The starting design was a 67-residue minibinder against Fluffing protein from Enterobacteriaceae.

Target sequence, possibly a single domain: MGSDAKNLMSDGNVQIVKTGEVIGATQLTEGELIVEAGARAENTVVTGAGWLKVATGGIAKCTQYGNNGTLSVSDGAIATDIVQSEGGAISLSTLATVNGRHPEGEFSVDQGYACGLLLENGGNLRVLEGHRAEKNYSRSRGWPVGQWDNLSGRGR

Starting binder: MFLKEYESDDGSVIVDVYRKTNDEGESYYEGYLFDENTKDVELWVLRAYMTADEVYQRIINQYKERQ

The predicted pose of the binder on its target:
Amino acid sequence: MGSDAKNLMSDGNVQIVKTGEVIGATQLTEGELIVEAGARAENTVVTGAGWLKVATGGIAKCTQYGNNGTLSVSDGAIATDIVQSEGGAISLSTLATVNGRHPEGEFSVDQGYACGLLLENGGNLRVLEGHRAEKNYSRSRGWPVGQWDNLSGRGR
Amino acid sequence: MFLKEYESDDGSVIVDVYRKTNDEGESYYEGYLFDENTKDVELWVLRAYMTADEVYQRIINQYKERQ
């Protein structure tokens, strides 16, 4: 009964990974997994109504998110080797540190520079003043539909 | 297609909402948030089945949660 290594989150509960803890192999289909400062989540798969939240000082490695799953990476949080599939939503600012891949290529946010992100399905990016975003895309199913630079100053 | 520009209750945040169409003819929304105090910009991409008002509320509610 307890020999499986899987952590199944399919009932809408909230689970917190605390400082010094590492959680692995979570299947997150409904609920929230929160990775606090000094904690780490590895090999999380986020789909459905699942929401992985990486707080400031938290670390996620090898997260896969798609099919409506949401990944939030707070300012000062780290998410590396992540994989976005169709329908995955990422939420972050240019103060987060991420790298990963989506169907159109590699993407990263590092030191105030966001490059190659694919935003879809509620995905969003905050670009702080003085930071840059380049070659980022909006997607609604199948195709990138826009590319935009840093939009500070709305042309009034 | 630009739909509407919103201003938060205190006037510090402006959100422009656009409706766009993908290659398959399906509508989706883009929201551009500008914070007049911080000068930060956000881009949001949301699927259809919302009104422009609902898009704005989702964006501004999450923005306020961060602050």

None of these binders was made or tested; all structures and binding effects are predictions.

The binder's fourth strand paired with the target, its V41, L43 and V45 making backbone hydrogen bonds to target V127, L125, G123 and G122. Alongside, binder D40 rested against target R126 and L128, and binder W44 against target N124. The other strands and the helix supplied surrounding contacts. Each variant was built on, and compared with, the best design so far, called the incumbent.

## Variant 1: E24V

E24V, in a binder loop, had a neutral influence on predicted binding. The glutamate had only grazed target R141, and valine made no lasting contact, so the negative charge apparently contributed little. The starting design remained the incumbent.

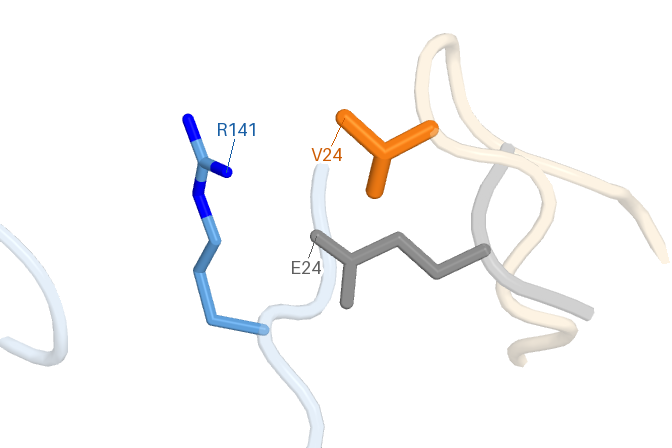
E24V near target R141, with the old side chain in gray, the new one in orange and target residues in blue. Here and below, any dashes link polar atoms that lie close in one sampled model; only those that persist from model to model count as bonds in the text.

## Variant 2: D23I

Carrying D23I, the modelled complex appeared less stable than the incumbent, and the substitution was dropped. Both side chains merely brushed target W143, so the contacts did not explain the loss. A branched, hydrophobic residue may have suited this loop less well than a polar one.

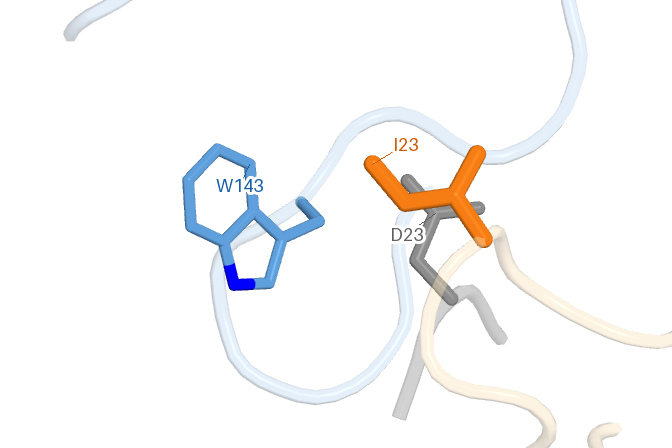
D23I beside target W143.

## Variant 3: Y28W

The binder with Y28W was expected to bind more avidly than the incumbent. On the third strand, tyrosine had rested against target S140; tryptophan kept that contact and also reached target V145. Its larger ring probably helped by covering more nonpolar surface. Y28W was carried forward.

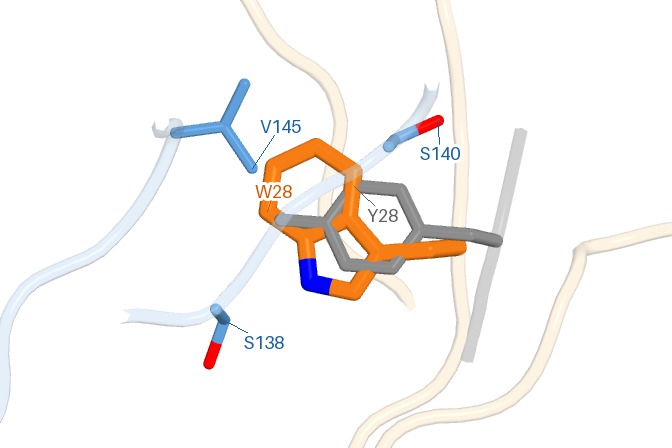
Y28W with target S138, S140 and V145.

## Variant 4: W44Y

The W44Y variant's predicted affinity decreased sharply. Either ring lay against target N124 from the fourth strand, but with tyrosine, binder E42 and L46 lost their packing against target L125 and G122, and binder R47 lost its hydrogen bond to target N121. New contacts, including a salt bridge from binder E26 to target R139, did not compensate. Tryptophan, which was retained, may have helped seat the whole strand.

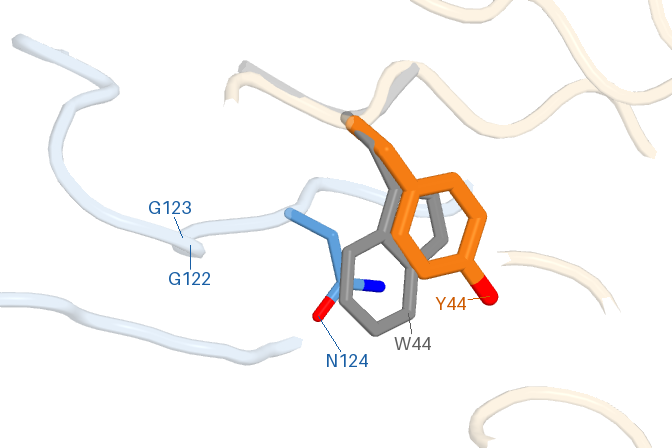
W44Y with target G122, G123 and N124.

## Variant 5: T38Y

Introducing T38Y into the binder greatly decreased its computed affinity. In the loop before the fourth strand, threonine and tyrosine alike only skimmed target E129, while the variant gained packing between binder Y32 and target L151. These contacts did not account for so large a loss. T38 stayed.

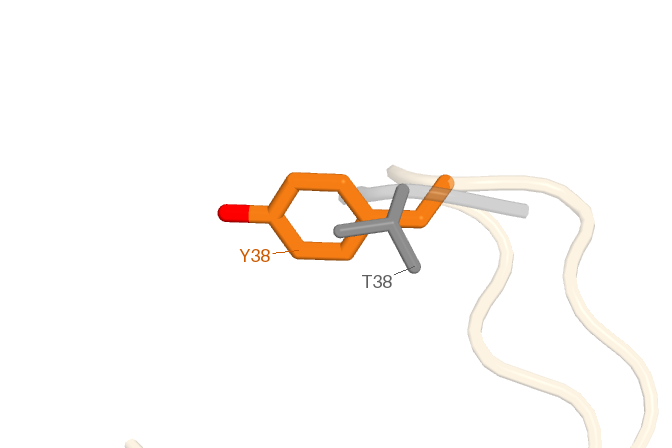
T38Y, with no target residue close enough to be drawn.

## Variant 6: T38R

The T38R change was predicted to hurt binding badly and was discarded. Arginine traded the faint contact with target E129 for a position near target R126, where like charges could repel. Binder D40 also lost its hydrogen bond to the backbone of target E129, although binder K39 gained one. Since uncharged tyrosine fared poorly too, this position may simply have needed a small side chain.

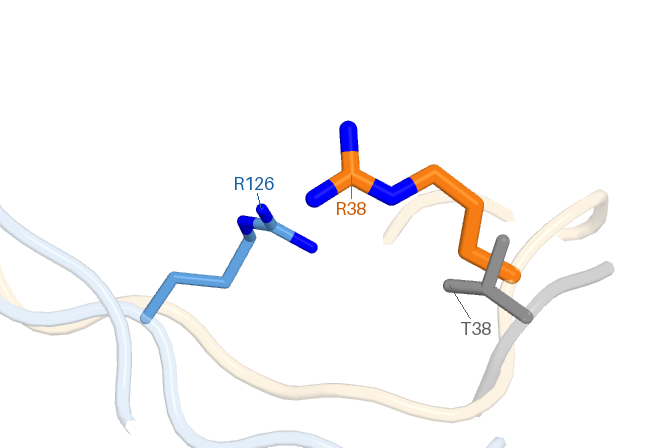
T38R near target R126.

## Variant 7: E30N

E30N, on the binder's third strand, disfavored binding in the model, so E30 was kept. Both residues hydrogen-bonded to target S138, but binder L46 lost contact with target G122. Preserving a hydrogen bond was not enough; glutamate's reach or charge may also have mattered.

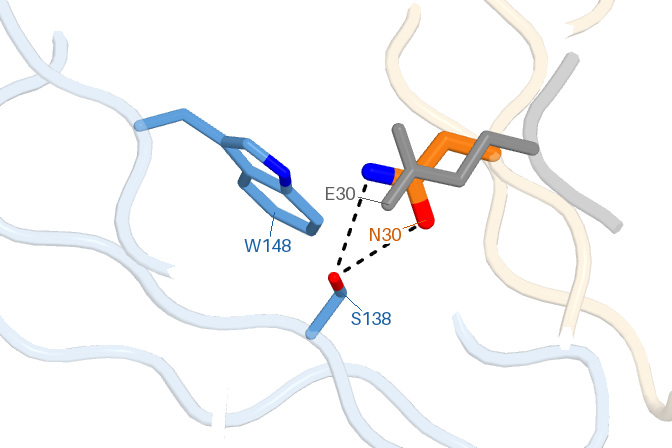
E30N with target S138 and W148.

## Variant 8: N22S

With N22S, the predicted complex appeared about as stable as the incumbent, which held its place. This second-strand asparagine had only a glancing contact with target W143, and the shorter serine had no steady partner. There was apparently little to lose.

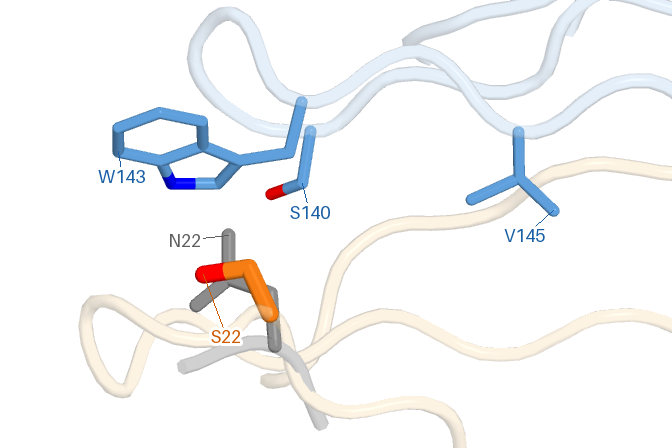
N22S with target S140, W143 and V145.

## Variant 9: Q67M

The binder with Q67M was expected to bind about as avidly as the incumbent and did not replace it. The terminal glutamine had scarcely reached target R126, and methionine made no persistent contact. A hydrophobic side chain generally offers little without a surface to cover.

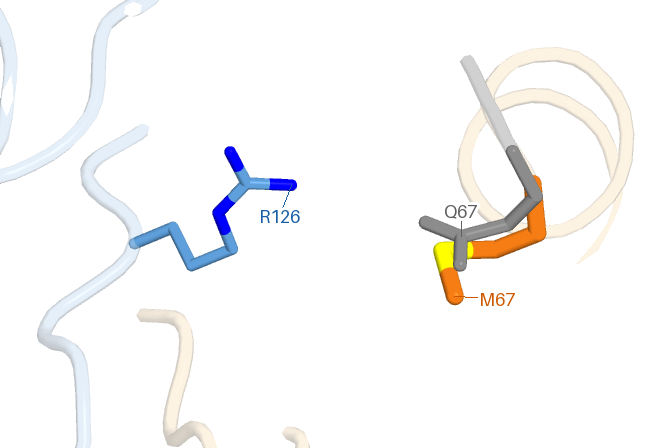
Q67M near target R126.

## Variant 10: D40Q

The D40Q variant's computed affinity fell steeply. Glutamine still lay against target R126 and L128, but it lost aspartate's hydrogen bond to the backbone of target E129, and binder E42 parted from target L125. The substitution also removed a negative charge beside target R126, which binder R66 now approached. Both the geometry and the charge of D40 plausibly mattered, and it was retained.

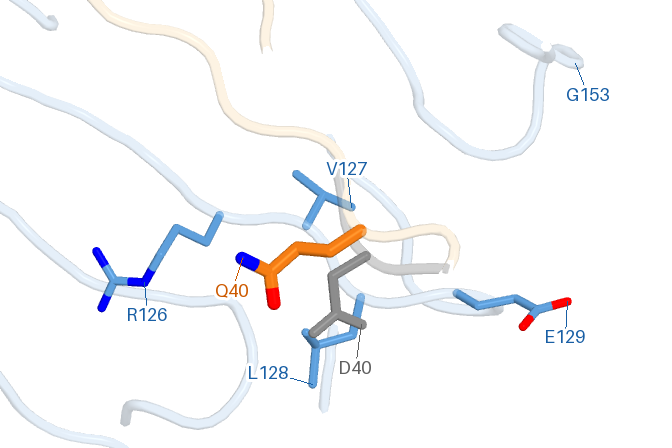
D40Q with target R126, V127, L128, E129 and G153.

## Variant 11: R58Q

Introducing R58Q into the binder's helix left its predicted affinity essentially unchanged. Arginine had lightly touched target N121 and G122, while glutamine made no steady contact, suggesting a peripheral position. The incumbent stood.

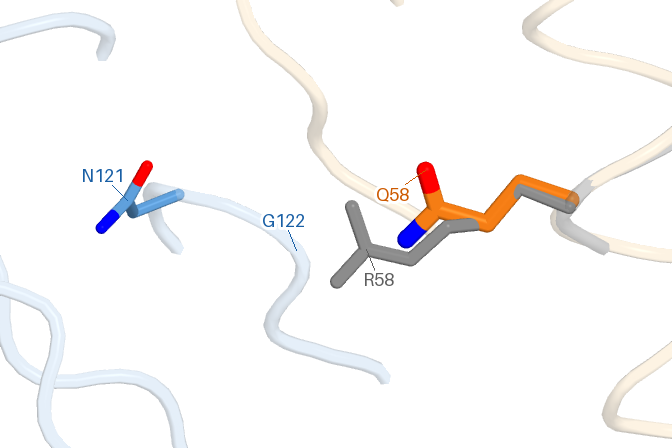
R58Q near target N121 and G122.

## Variant 12: W28M

The W28M change hurt modelled binding, and W28 stayed. Methionine settled against target S138, R139 and S140 but gave up target V145. Of the three residues tried here, only tryptophan packed against that valine, which suggested that this nonpolar contact was worth more than touching additional polar residues.

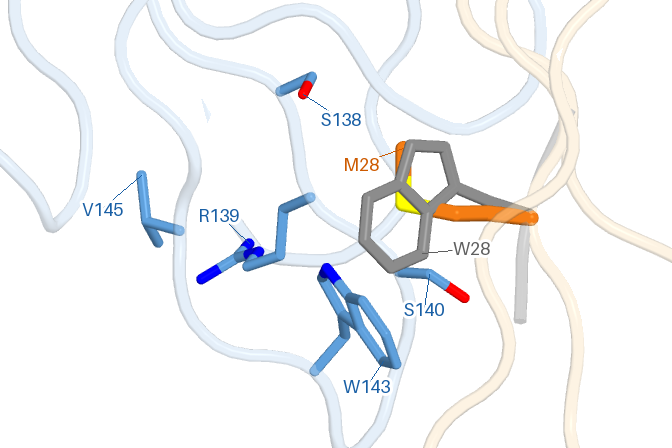
W28M with target S138, R139, S140, W143 and V145.

## Variant 13: E24W

E24W had a neutral influence on computed binding and was not adopted. Where glutamate had grazed target W143, tryptophan lay against both W143 and P144, and binder E26 and V41 gained contacts with target W143 and R154, respectively. The extra packing brought no clear benefit, perhaps because holding a loop in place carries its own cost.

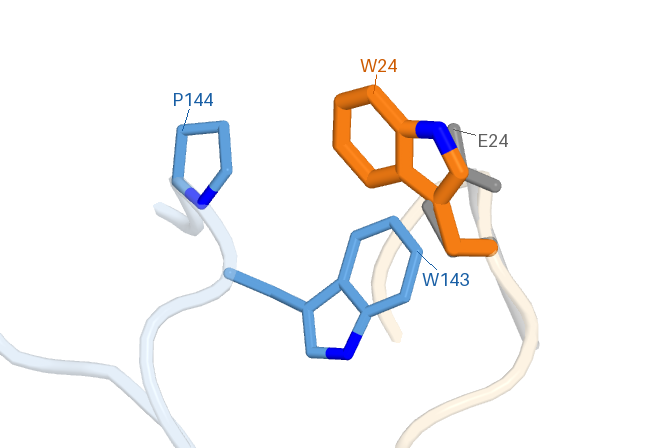
E24W with target W143 and P144.

## Variant 14: R47P

Carrying R47P, the modelled complex appeared more stable than the incumbent. In the loop after the fourth strand, proline kept arginine's packing against target N121 but lost the hydrogen bond to it, while binder R66 gained one to target S91. Proline may have stiffened the loop, and removing a positive charge near target R141 may also have helped. R47P joined Y28W in the incumbent.

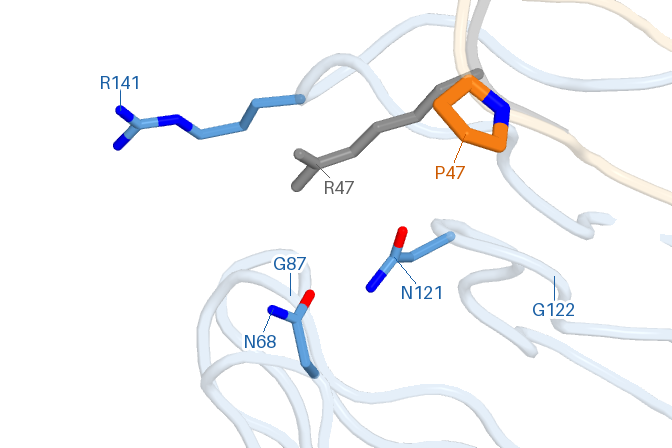
R47P with target N68, G87, N121, G122 and R141.

## Variant 15: D23E

The binder with D23E was expected to bind about as avidly as the incumbent, so D23 remained. Glutamate gave up the marginal contact with target W143 at no evident cost. Together with D23I, this suggested that an acidic or polar character mattered more in this loop than the contact did.

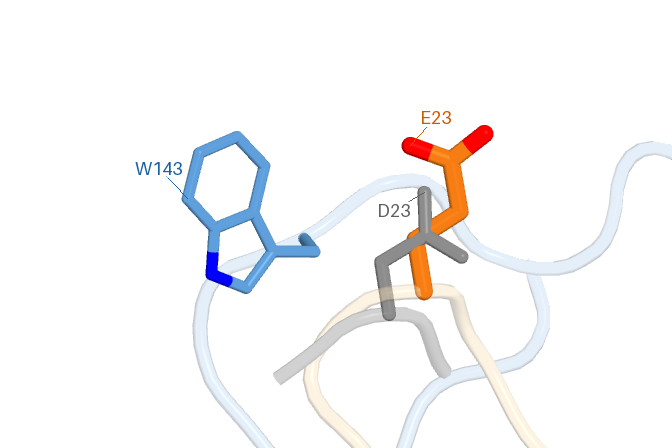
D23E near target W143.

## Variant 16: Q62N

The Q62N variant's predicted affinity increased greatly, and it became the incumbent. Neither side chain on the helix made steady contact with the target, so the effect was presumably indirect. Binder D40 gained a salt bridge to target R126, and binder E24 packed against target W143. Meanwhile, binder V41, P47 and R66 lost contacts with target W148, N121 and S91, respectively. The salt bridge may have contributed, but the contacts did not reveal how the shorter amide produced these shifts.

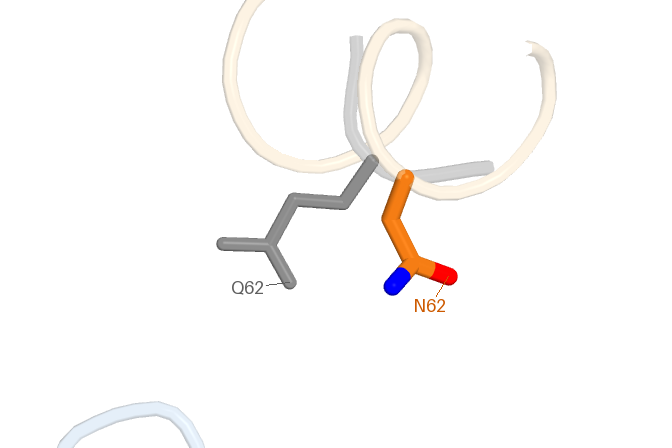
Q62N, with no target residue near enough to be shown.

## The final design and what the predictions favored

The best design overall carried Y28W+R47P+Q62N. It had a confidently modelled interface and was predicted to bind far better than the start.

Final binder: MFLKEYESDDGSVIVDVYRKTNDEGESWYEGYLFDENTKDVELWVLPAYMTADEVYQRIINNYKERQ

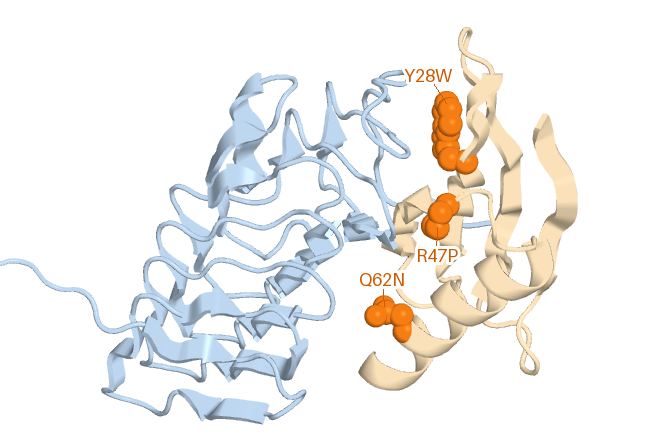
The final complex, with the target in pale blue, the binder in pale orange and the side chains of Y28W+R47P+Q62N as orange spheres.

The modelled interface rested on backbone pairing by binder V41, L43 and V45, which were never varied. Around that core, the predictions favored aspartate at binder position 40, beside target R126 and the E129 backbone, and tryptophans at 44 and 28, against target N124 and V145. They also preferred glutamate at 30 near target S138, a compact threonine at 38, proline at 47 and asparagine at 62.

The predictions argued against smaller replacements for either tryptophan, neutral amides at binder positions 30 and 40, bulky residues at 38 and isoleucine at 23. The substitutions tried at peripheral binder positions 22, 24, 58 and 67 made little predicted difference, even when one added packing.